Editing a minibinder against the enamine deaminase RidA

The binder covered a surface of the enamine deaminase RidA made of a helix with both acidic and basic side chains, the loop following it, and a proline-containing loop near the start of the chain. All structures and outcomes described here were computed, and none was measured.

Target sequence: MTSHLTHVPAPEGVAATPQYSHVVWGTGRFVAISGQCALDASGAVVGEGDAAAQARQVFANLGRCLAAAGAGFGDVVKLTYFVTDLAHLPAIREARDAHFAGAPLPASSAVQVSALVRPELLLEVEAFALVSERGRETGTAGGSRPRLRSVGGGEPAQ

Starting binder: GLKESFKRKLEALKAEIEEKLASNPSPKERRAALEELENVNSYLKRLERANAESISDEHIEQAMKIMAQSERAYRRAIRFYSR

Structure prediction before any mutation:
Amino acid sequence: MTSHLTHVPAPEGVAATPQYSHVVWGTGRFVAISGQCALDASGAVVGEGDAAAQARQVFANLGRCLAAAGAGFGDVVKLTYFVTDLAHLPAIREARDAHFAGAPLPASSAVQVSALVRPELLLEVEAFALVSERGRETGTAGGSRPRLRSVGGGEPAQ
Amino acid sequence: GLKESFKRKLEALKAEIEEKLASNPSPKERRAALEELENVNSYLKRLERANAESISDEHIEQAMKIMAQSERAYRRAIRFYSR
Repeated sequence: MTSHLTHVPAPEGVAATPQYSHVVWGTGRFVAISGQCALDASGAVVGEGDAAAQARQVFANLGRCLAAAGAGFGDVVKLTYFVTDLAHLPAIREARDAHFAGAPLPASSAVQVSALVRPELLLEVEAFALVSERGRETGTAGGSRPRLRSVGGGEPAQ
Repeated sequence: GLKESFKRKLEALKAEIEEKLASNPSPKERRAALEELENVNSYLKRLERANAESISDEHIEQAMKIMAQSERAYRRAIRFYSR
């Protein structure tokens, strides 16, 4: 099936990179997700001093935010990485790669900042997504949410 | 199949880059090698976590083209910096 997103890894004249698509465009319901930090549900820092552990928590939090909007990582069009040290970028990319195994990578930016809101936080990741209105598995536009809200023996209306 | 062929090419390139890193390269050579190693490891990790439904042959062919470009750039950089 054709994705509702189009990825252009590199337009003419722009050098390709394995680490992101230069352009992603599409249609759908726009979703903005606040920058996620390595905080658990209680607000405690997870993985102090450990960029890899923090990155894994950040992407888990992004996954929860996406799910709240009826979205998955395949709907992400742009990621923005804020790091306190660019040496943390490989940890972010490793955690990212766990979630984009089969899909082209979204657009991205990575920048070093002098600090995040707490001194223990090493990285923060912001996301934008577009959720397909066609992808409600029933093929009916403007319809109900997919089967995510249905429990029990019957399949939801589709 | 195509996924396994791509994986083998990535692993071969990885071994070559690791040999370069072990050879006491110049700072510019080391930077180029580390950047390409990160590219290779990114694809290897994504391939390891993919199932058949999450990677099509079309996506693998596109990835192979991107990595071929990346590999050529890496080799040009190493040749230039080793002079």

The binder's second helix lay against the charged helix of the target, with Glu38, Ser42, Lys45 and Arg46 making polar contacts. Its third helix rested on the target's loops, at Pro9, Ala16, Pro18 and Pro104. Each step was made from, and compared with, the best design so far, called the baseline.

Step 1, glutamate 38 to lysine, was a large predicted regression from the baseline. The glutamate had rested on target Pro90 and formed a salt bridge with target Arg93. With lysine, the binder could not be placed reliably. Repulsion between the new positive charge and that arginine was a likely cause, and the edit was dropped.

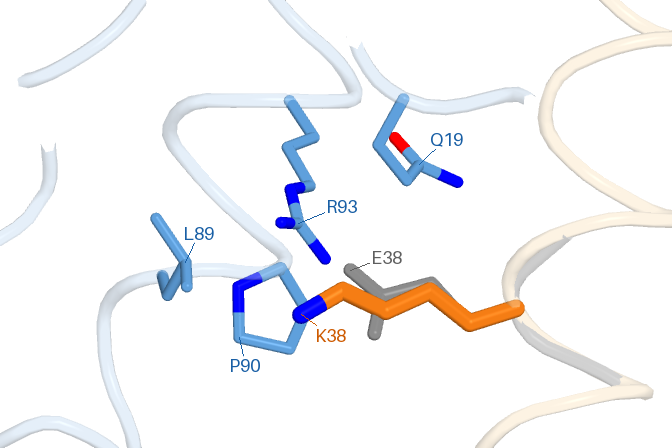
Glutamate 38 to lysine, overlaid on the earlier pose near target Gln19, Pro90 and Arg93, with the old side chain gray, the new one orange and target residues blue. Only one of the repeated predictions is pictured each time, with dashes for its possible hydrogen bonds; the description keeps to bonds found in a majority of the models.

Step 2, serine 54 to arginine, left predicted binding about unchanged. This loop serine had only grazed target Ala101 and Gly102, and the arginine found no lasting partner, so little seemed to be at stake. Binder Arg49 gained contacts with target Ala98 and Ala101 without evident benefit, and serine stayed.

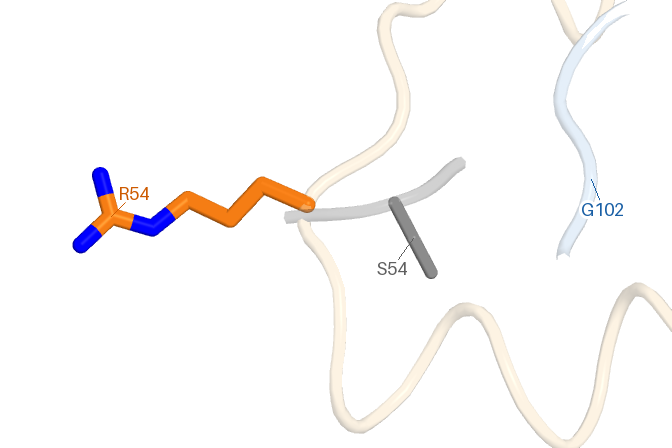
Serine 54 to arginine, with target Gly102.

With arginine 46 to valine and methionine 67 to tryptophan in step 3, the complex was predicted to be far less stable. Arg46 had lain against target Asp97, Ala101 and Leu105 and hydrogen-bonded to the target backbone at Phe100 and Ala103, while Met67 had touched target Pro18. No dependable pose emerged. Valine cannot supply those side-chain bonds and tryptophan may have been too bulky, so either could have been responsible. Both were discarded.

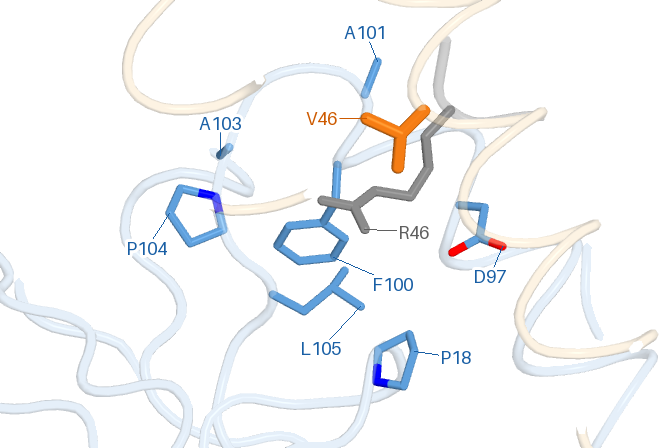
Arginine 46 to valine, overlaid on the earlier pose near target Asp97, Phe100, Ala103 and Leu105.

In terms of predicted binding, glutamate 38 to leucine in step 4 was neither a gain nor a loss, and it was not kept. Leucine still packed against target Pro90 but gave up the salt bridge to target Arg93. Set beside step 1, this suggested that the bridge was dispensable and that lysine's positive charge had been the problem.

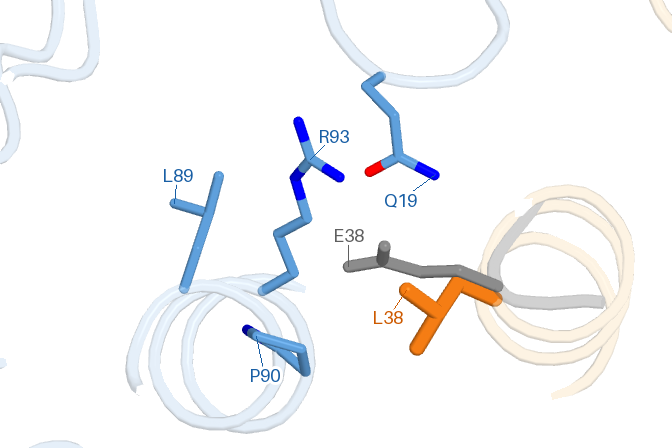
Glutamate 38 to leucine, with target Gln19, Leu89, Pro90 and Arg93.

In step 5, incorporating glutamate 38 to lysine, histidine 59 to valine, glutamine 62 to serine and isoleucine 66 to valine sharply reduced predicted affinity. The third-helix edits shrank side chains that had covered target Pro104, Pro9 and Pro18, and the binder's placement became uncertain. Because Lys38 alone had been similarly damaging, the rejected set revealed little about the other edits.

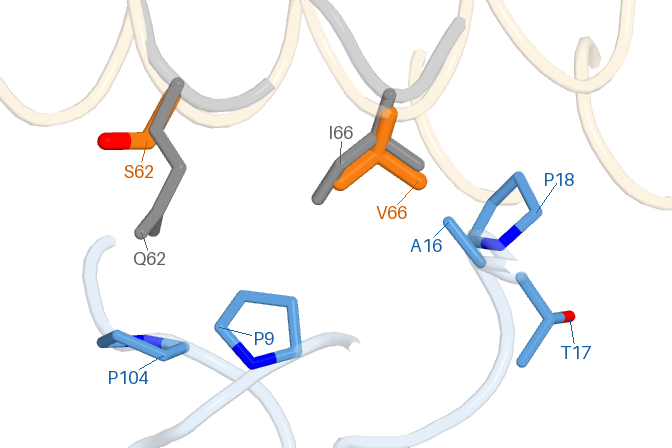
Isoleucine 66 to valine and glutamine 62 to serine, overlaid on the earlier pose near target Pro9, Pro18 and Pro104.

Step 6 combined asparagine 39 to aspartate, arginine 49 to alanine, isoleucine 55 to valine and glutamine 62 to glutamate, giving a large computed regression. Asn39 had touched target Pro18 and hydrogen-bonded to target Gln19, and the others had met target Ala98, Gly102 and Pro9, respectively. The set made the binder more negative, but without a trustworthy pose the cause stayed open. The baseline stood.

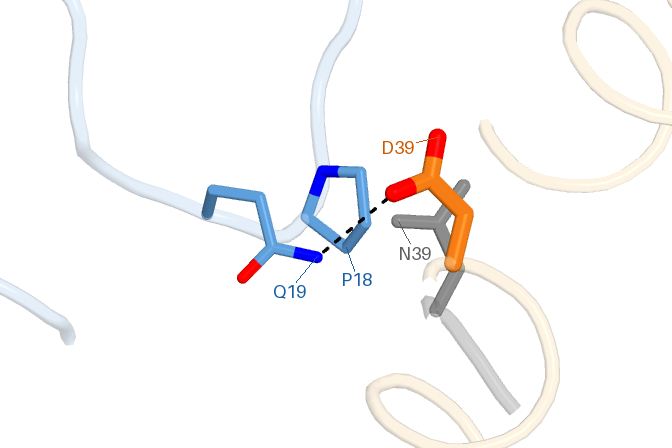
Asparagine 39 to aspartate, with target Pro18 and Gln19.

Step 7 changed serine 42 to proline, serine 54 to methionine, isoleucine 55 to tyrosine and methionine 67 to leucine, and predicted binding weakened greatly. Ser42 had hydrogen-bonded to target Arg96 and Asp97. Proline lacks the hydroxyl and tends to disrupt helices, making it a natural suspect. However, no reliable pose remained, and added bulk near target Gly102 or altered packing at target Pro18 could also have mattered. None was retained.

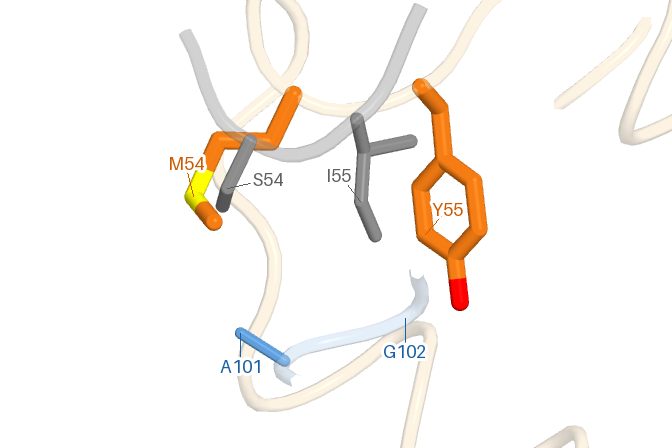
Isoleucine 55 to tyrosine and serine 54 to methionine, with target Ala101 and Gly102.

With tyrosine 43 to phenylalanine and serine 54 to threonine in step 8, the modelled complex was about as stable as before. Phenylalanine sat on target Pro18 as tyrosine had, suggesting that the ring sufficed without its hydroxyl. Threonine only brushed target Ala101. The starting design remained the baseline.

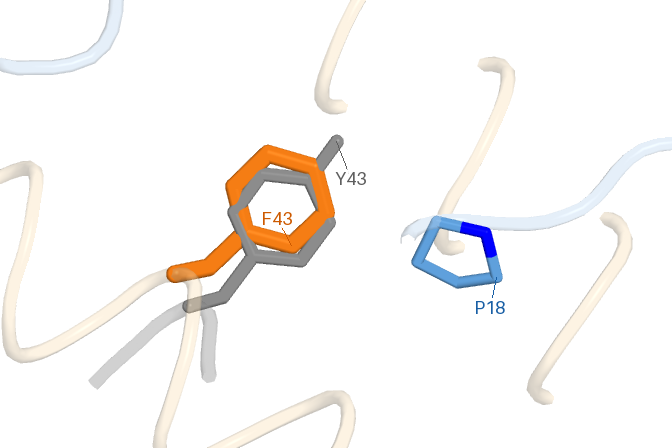
Tyrosine 43 to phenylalanine, with target Pro18.

For predicted binding, asparagine 39 to methionine in step 9 was a large move backward and was rejected. The binder no longer had a convincing position on the target. Methionine is longer than asparagine and cannot reproduce its hydrogen bond to target Gln19, so the site beside target Pro18 appeared to favor a compact polar group.

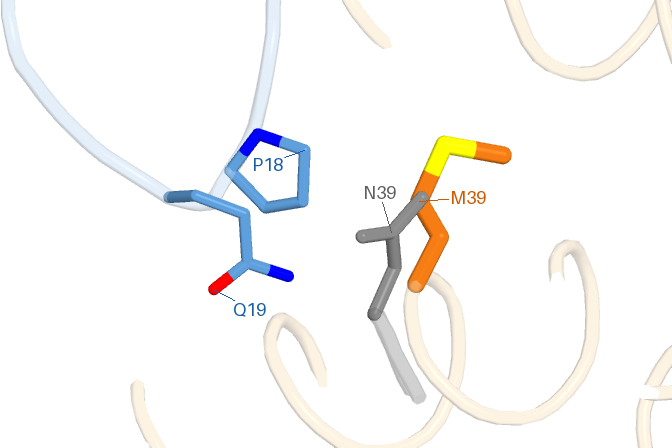
Asparagine 39 to methionine, with target Pro18 and Gln19.

In step 10, introducing glutamate 38 to isoleucine, asparagine 39 to leucine, arginine 46 to asparagine and glutamine 62 to tryptophan greatly lowered expected affinity. The set removed both the amide that bonded to target Gln19 and the long side chain that reached the backbone of target Phe100 and Ala103. Either loss was a plausible cause, but the pose was unresolved and no edit was isolated. All were dropped.

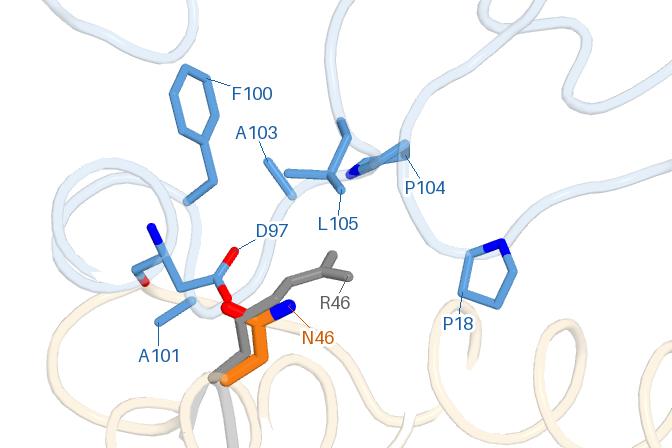
Arginine 46 to asparagine, overlaid on the earlier pose near target Asp97, Phe100, Ala103 and Leu105.

Step 11, asparagine 51 to aspartate with histidine 59 to tyrosine, was a predicted improvement on the baseline. Histidine had touched only target Pro104, whereas the larger tyrosine ring spread across target Gly102, Ala103 and Pro104. Binder Arg46 exchanged its hydrogen bond to the target backbone at Ala103 for bonds at Pro18 and Gly102. Loop position 51 had no persistent contact before or after, so tyrosine was the likelier contributor, though it was not tested alone. Both edits were carried forward.

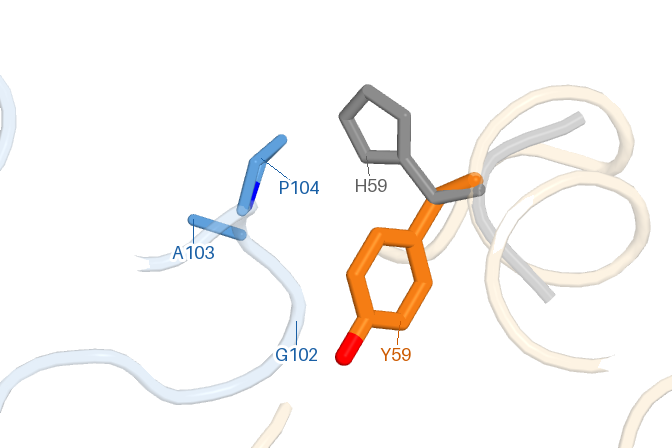
Histidine 59 to tyrosine, with target Gly102, Ala103 and Pro104.

Step 12, lysine 45 to arginine, improved computed binding and entered the baseline. Both side chains lay against target Glu94 and Asp97, but the salt bridge moved from the former to the latter. Arginine's broad, flat charged group may have fitted this acidic patch better. The gain came despite the loss of a hydrogen bond to the target Glu94 backbone and of the bridge between binder Glu38 and target Arg93.

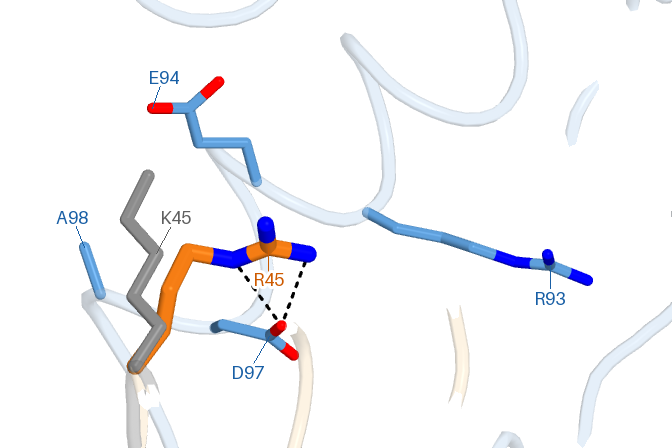
Lysine 45 to arginine, with target Arg93, Glu94, Asp97 and Ala98.

With glutamate 38 to aspartate, arginine 49 to alanine, isoleucine 55 to valine and glutamine 62 to glutamate in step 13, the complex was predicted to be more stable. Asp38 restored the salt bridge to target Arg93. Ala49 rested on target Ala101 instead of Ala98, Val55 only skimmed target Gly102, and Glu62 stayed on target Pro9. All four were adopted, and the restored bridge may have helped. Three had also appeared in step 6, which cast suspicion on Asp39 there, although the baseline had since changed.

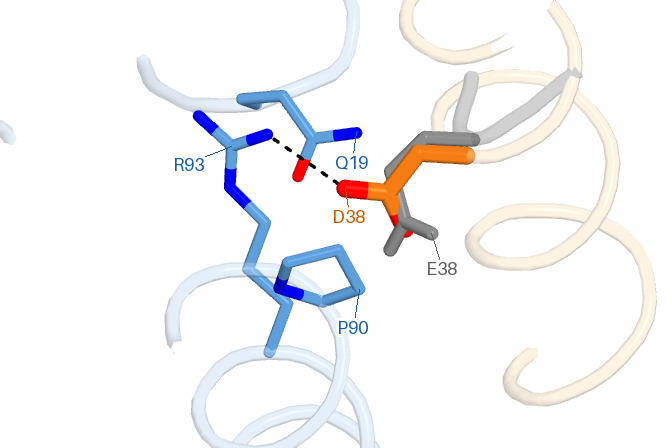
Glutamate 38 to aspartate, with target Gln19, Pro90 and Arg93.

In terms of modelled binding, serine 42 to tyrosine in step 14 was a major setback. The ring packed against target Pro18, Asp97 and Leu105, but serine's hydrogen bonds to target Arg96 and Asp97 vanished. Binder Arg45 and Arg46 also lost their packing on that aspartate. The large side chain seemed to have crowded out its neighbors, and serine was retained.

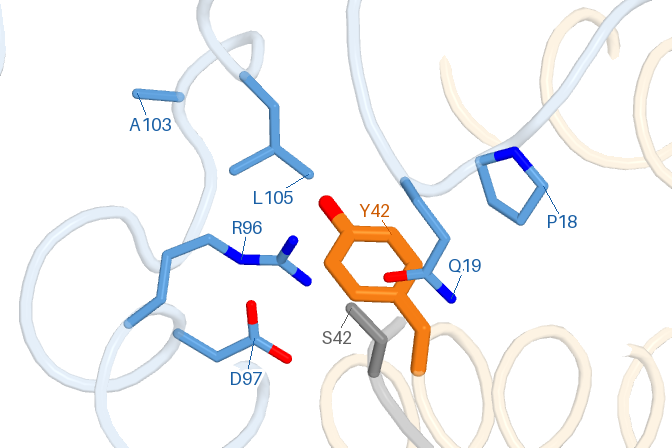
Serine 42 to tyrosine, with target Pro18, Arg96, Asp97 and Leu105.

In step 15, incorporating glutamate 36 to phenylalanine and leucine 47 to phenylalanine reduced predicted affinity. Neither second-helix position held a consistent target contact before or after, and binder Tyr59 even gained a hydrogen bond to the target Ala103 backbone. The contacts did not explain the loss, and the pair was discarded.

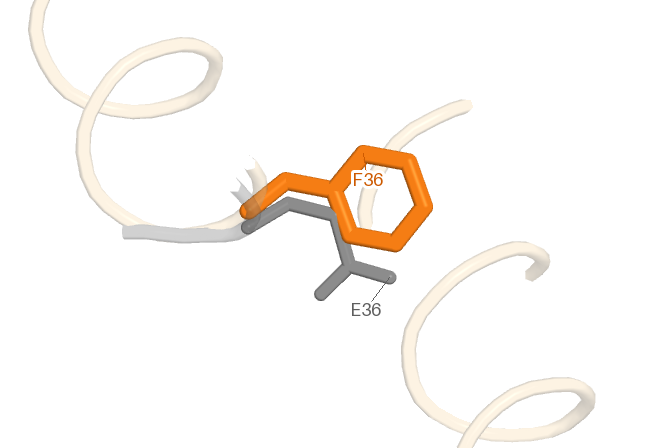
Glutamate 36 to phenylalanine, with no target residue near enough to draw.

Step 16, asparagine 39 to aspartate with serine 56 to proline, was a predicted regression and was not kept. Asp39 preserved the contacts with target Pro18 and Gln19, and the loop proline newly touched target Arg145. However, binder Ile66 and Ser70 came off target Pro9 and Pro18, respectively, and binder Arg46 sat close to the like-charged target Arg96. These shifts suggested a less favorable seating, which either edit could have caused.

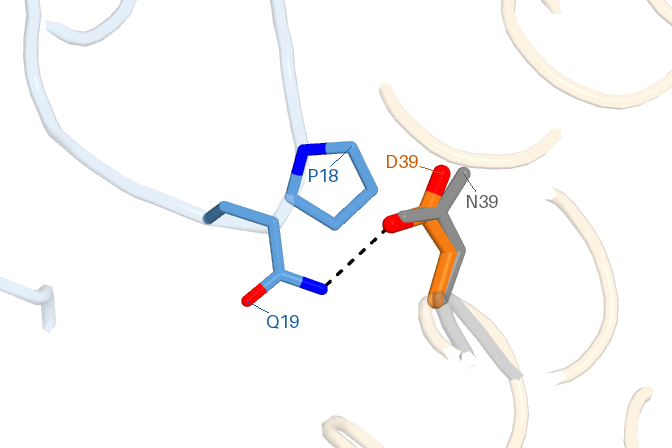
Asparagine 39 to aspartate, with the old binder overlaid on the new pose near target Pro18 and Gln19.

Step 17, arginine 45 to lysine with tyrosine 59 to glutamate, greatly weakened predicted binding. Lysine bridged to target Glu94 rather than Asp97, and glutamate made no lasting contact with the target loop that tyrosine had covered. Binder Ser42 traded its bonds to target Arg96 and Asp97 for one to target Gln19, and binder Arg46 lost its packing on that aspartate. Two parts of the interface appeared to loosen together, and both edits were rejected.

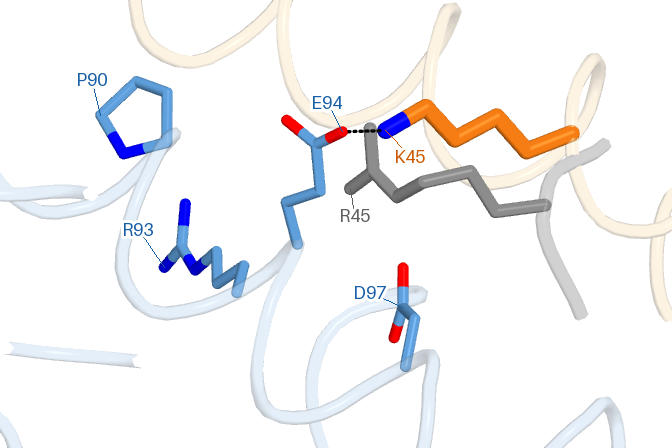
Arginine 45 to lysine, with target Pro90, Arg93, Glu94 and Asp97.

The best design was therefore the one from step 13, carrying Asp38, Arg45, Ala49, Asp51, Val55, Tyr59 and Glu62. It was predicted to bind far better than the starting design, and its interface was modelled with confidence.

Final binder: GLKESFKRKLEALKAEIEEKLASNPSPKERRAALEELDNVNSYLRRLEAADAESVSDEYIEEAMKIMAQSERAYRRAIRFYSR

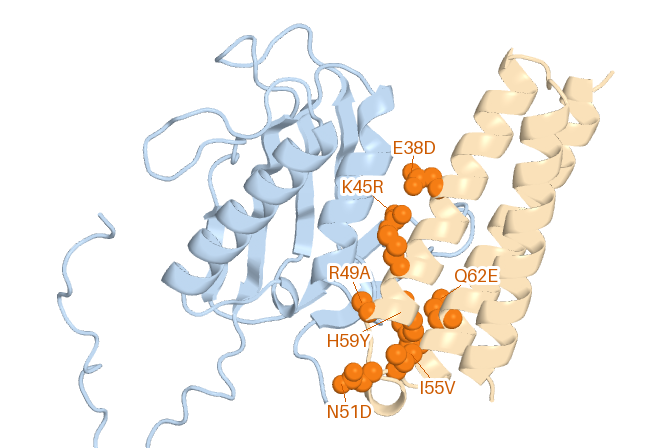
The whole final complex, with the target pale blue, the binder pale orange and side chains that differ from the start as orange spheres.

Against the target's helix, the predictions favored a polar cluster around target Asp97: a small hydrogen-bonding serine at binder position 42 and arginines at 45 and 46, the latter also reaching the target's loop backbone. Arg46 was only replaced alongside other edits, so its importance was inferred largely from its contacts. Binder position 38, facing target Arg93, accepted an acid or leucine, and position 39 did best as asparagine beside target Gln19.

Against the target's loops, the favored design placed Tyr59 across target Gly102 to Pro104 and covered target Pro18 with an aromatic ring at binder position 43 and the nonpolar Ile66 and Met67. The clearest things to avoid in the binder, according to the predictions, were a positive charge at 38, a long nonpolar side chain at 39 and a bulky ring at 42.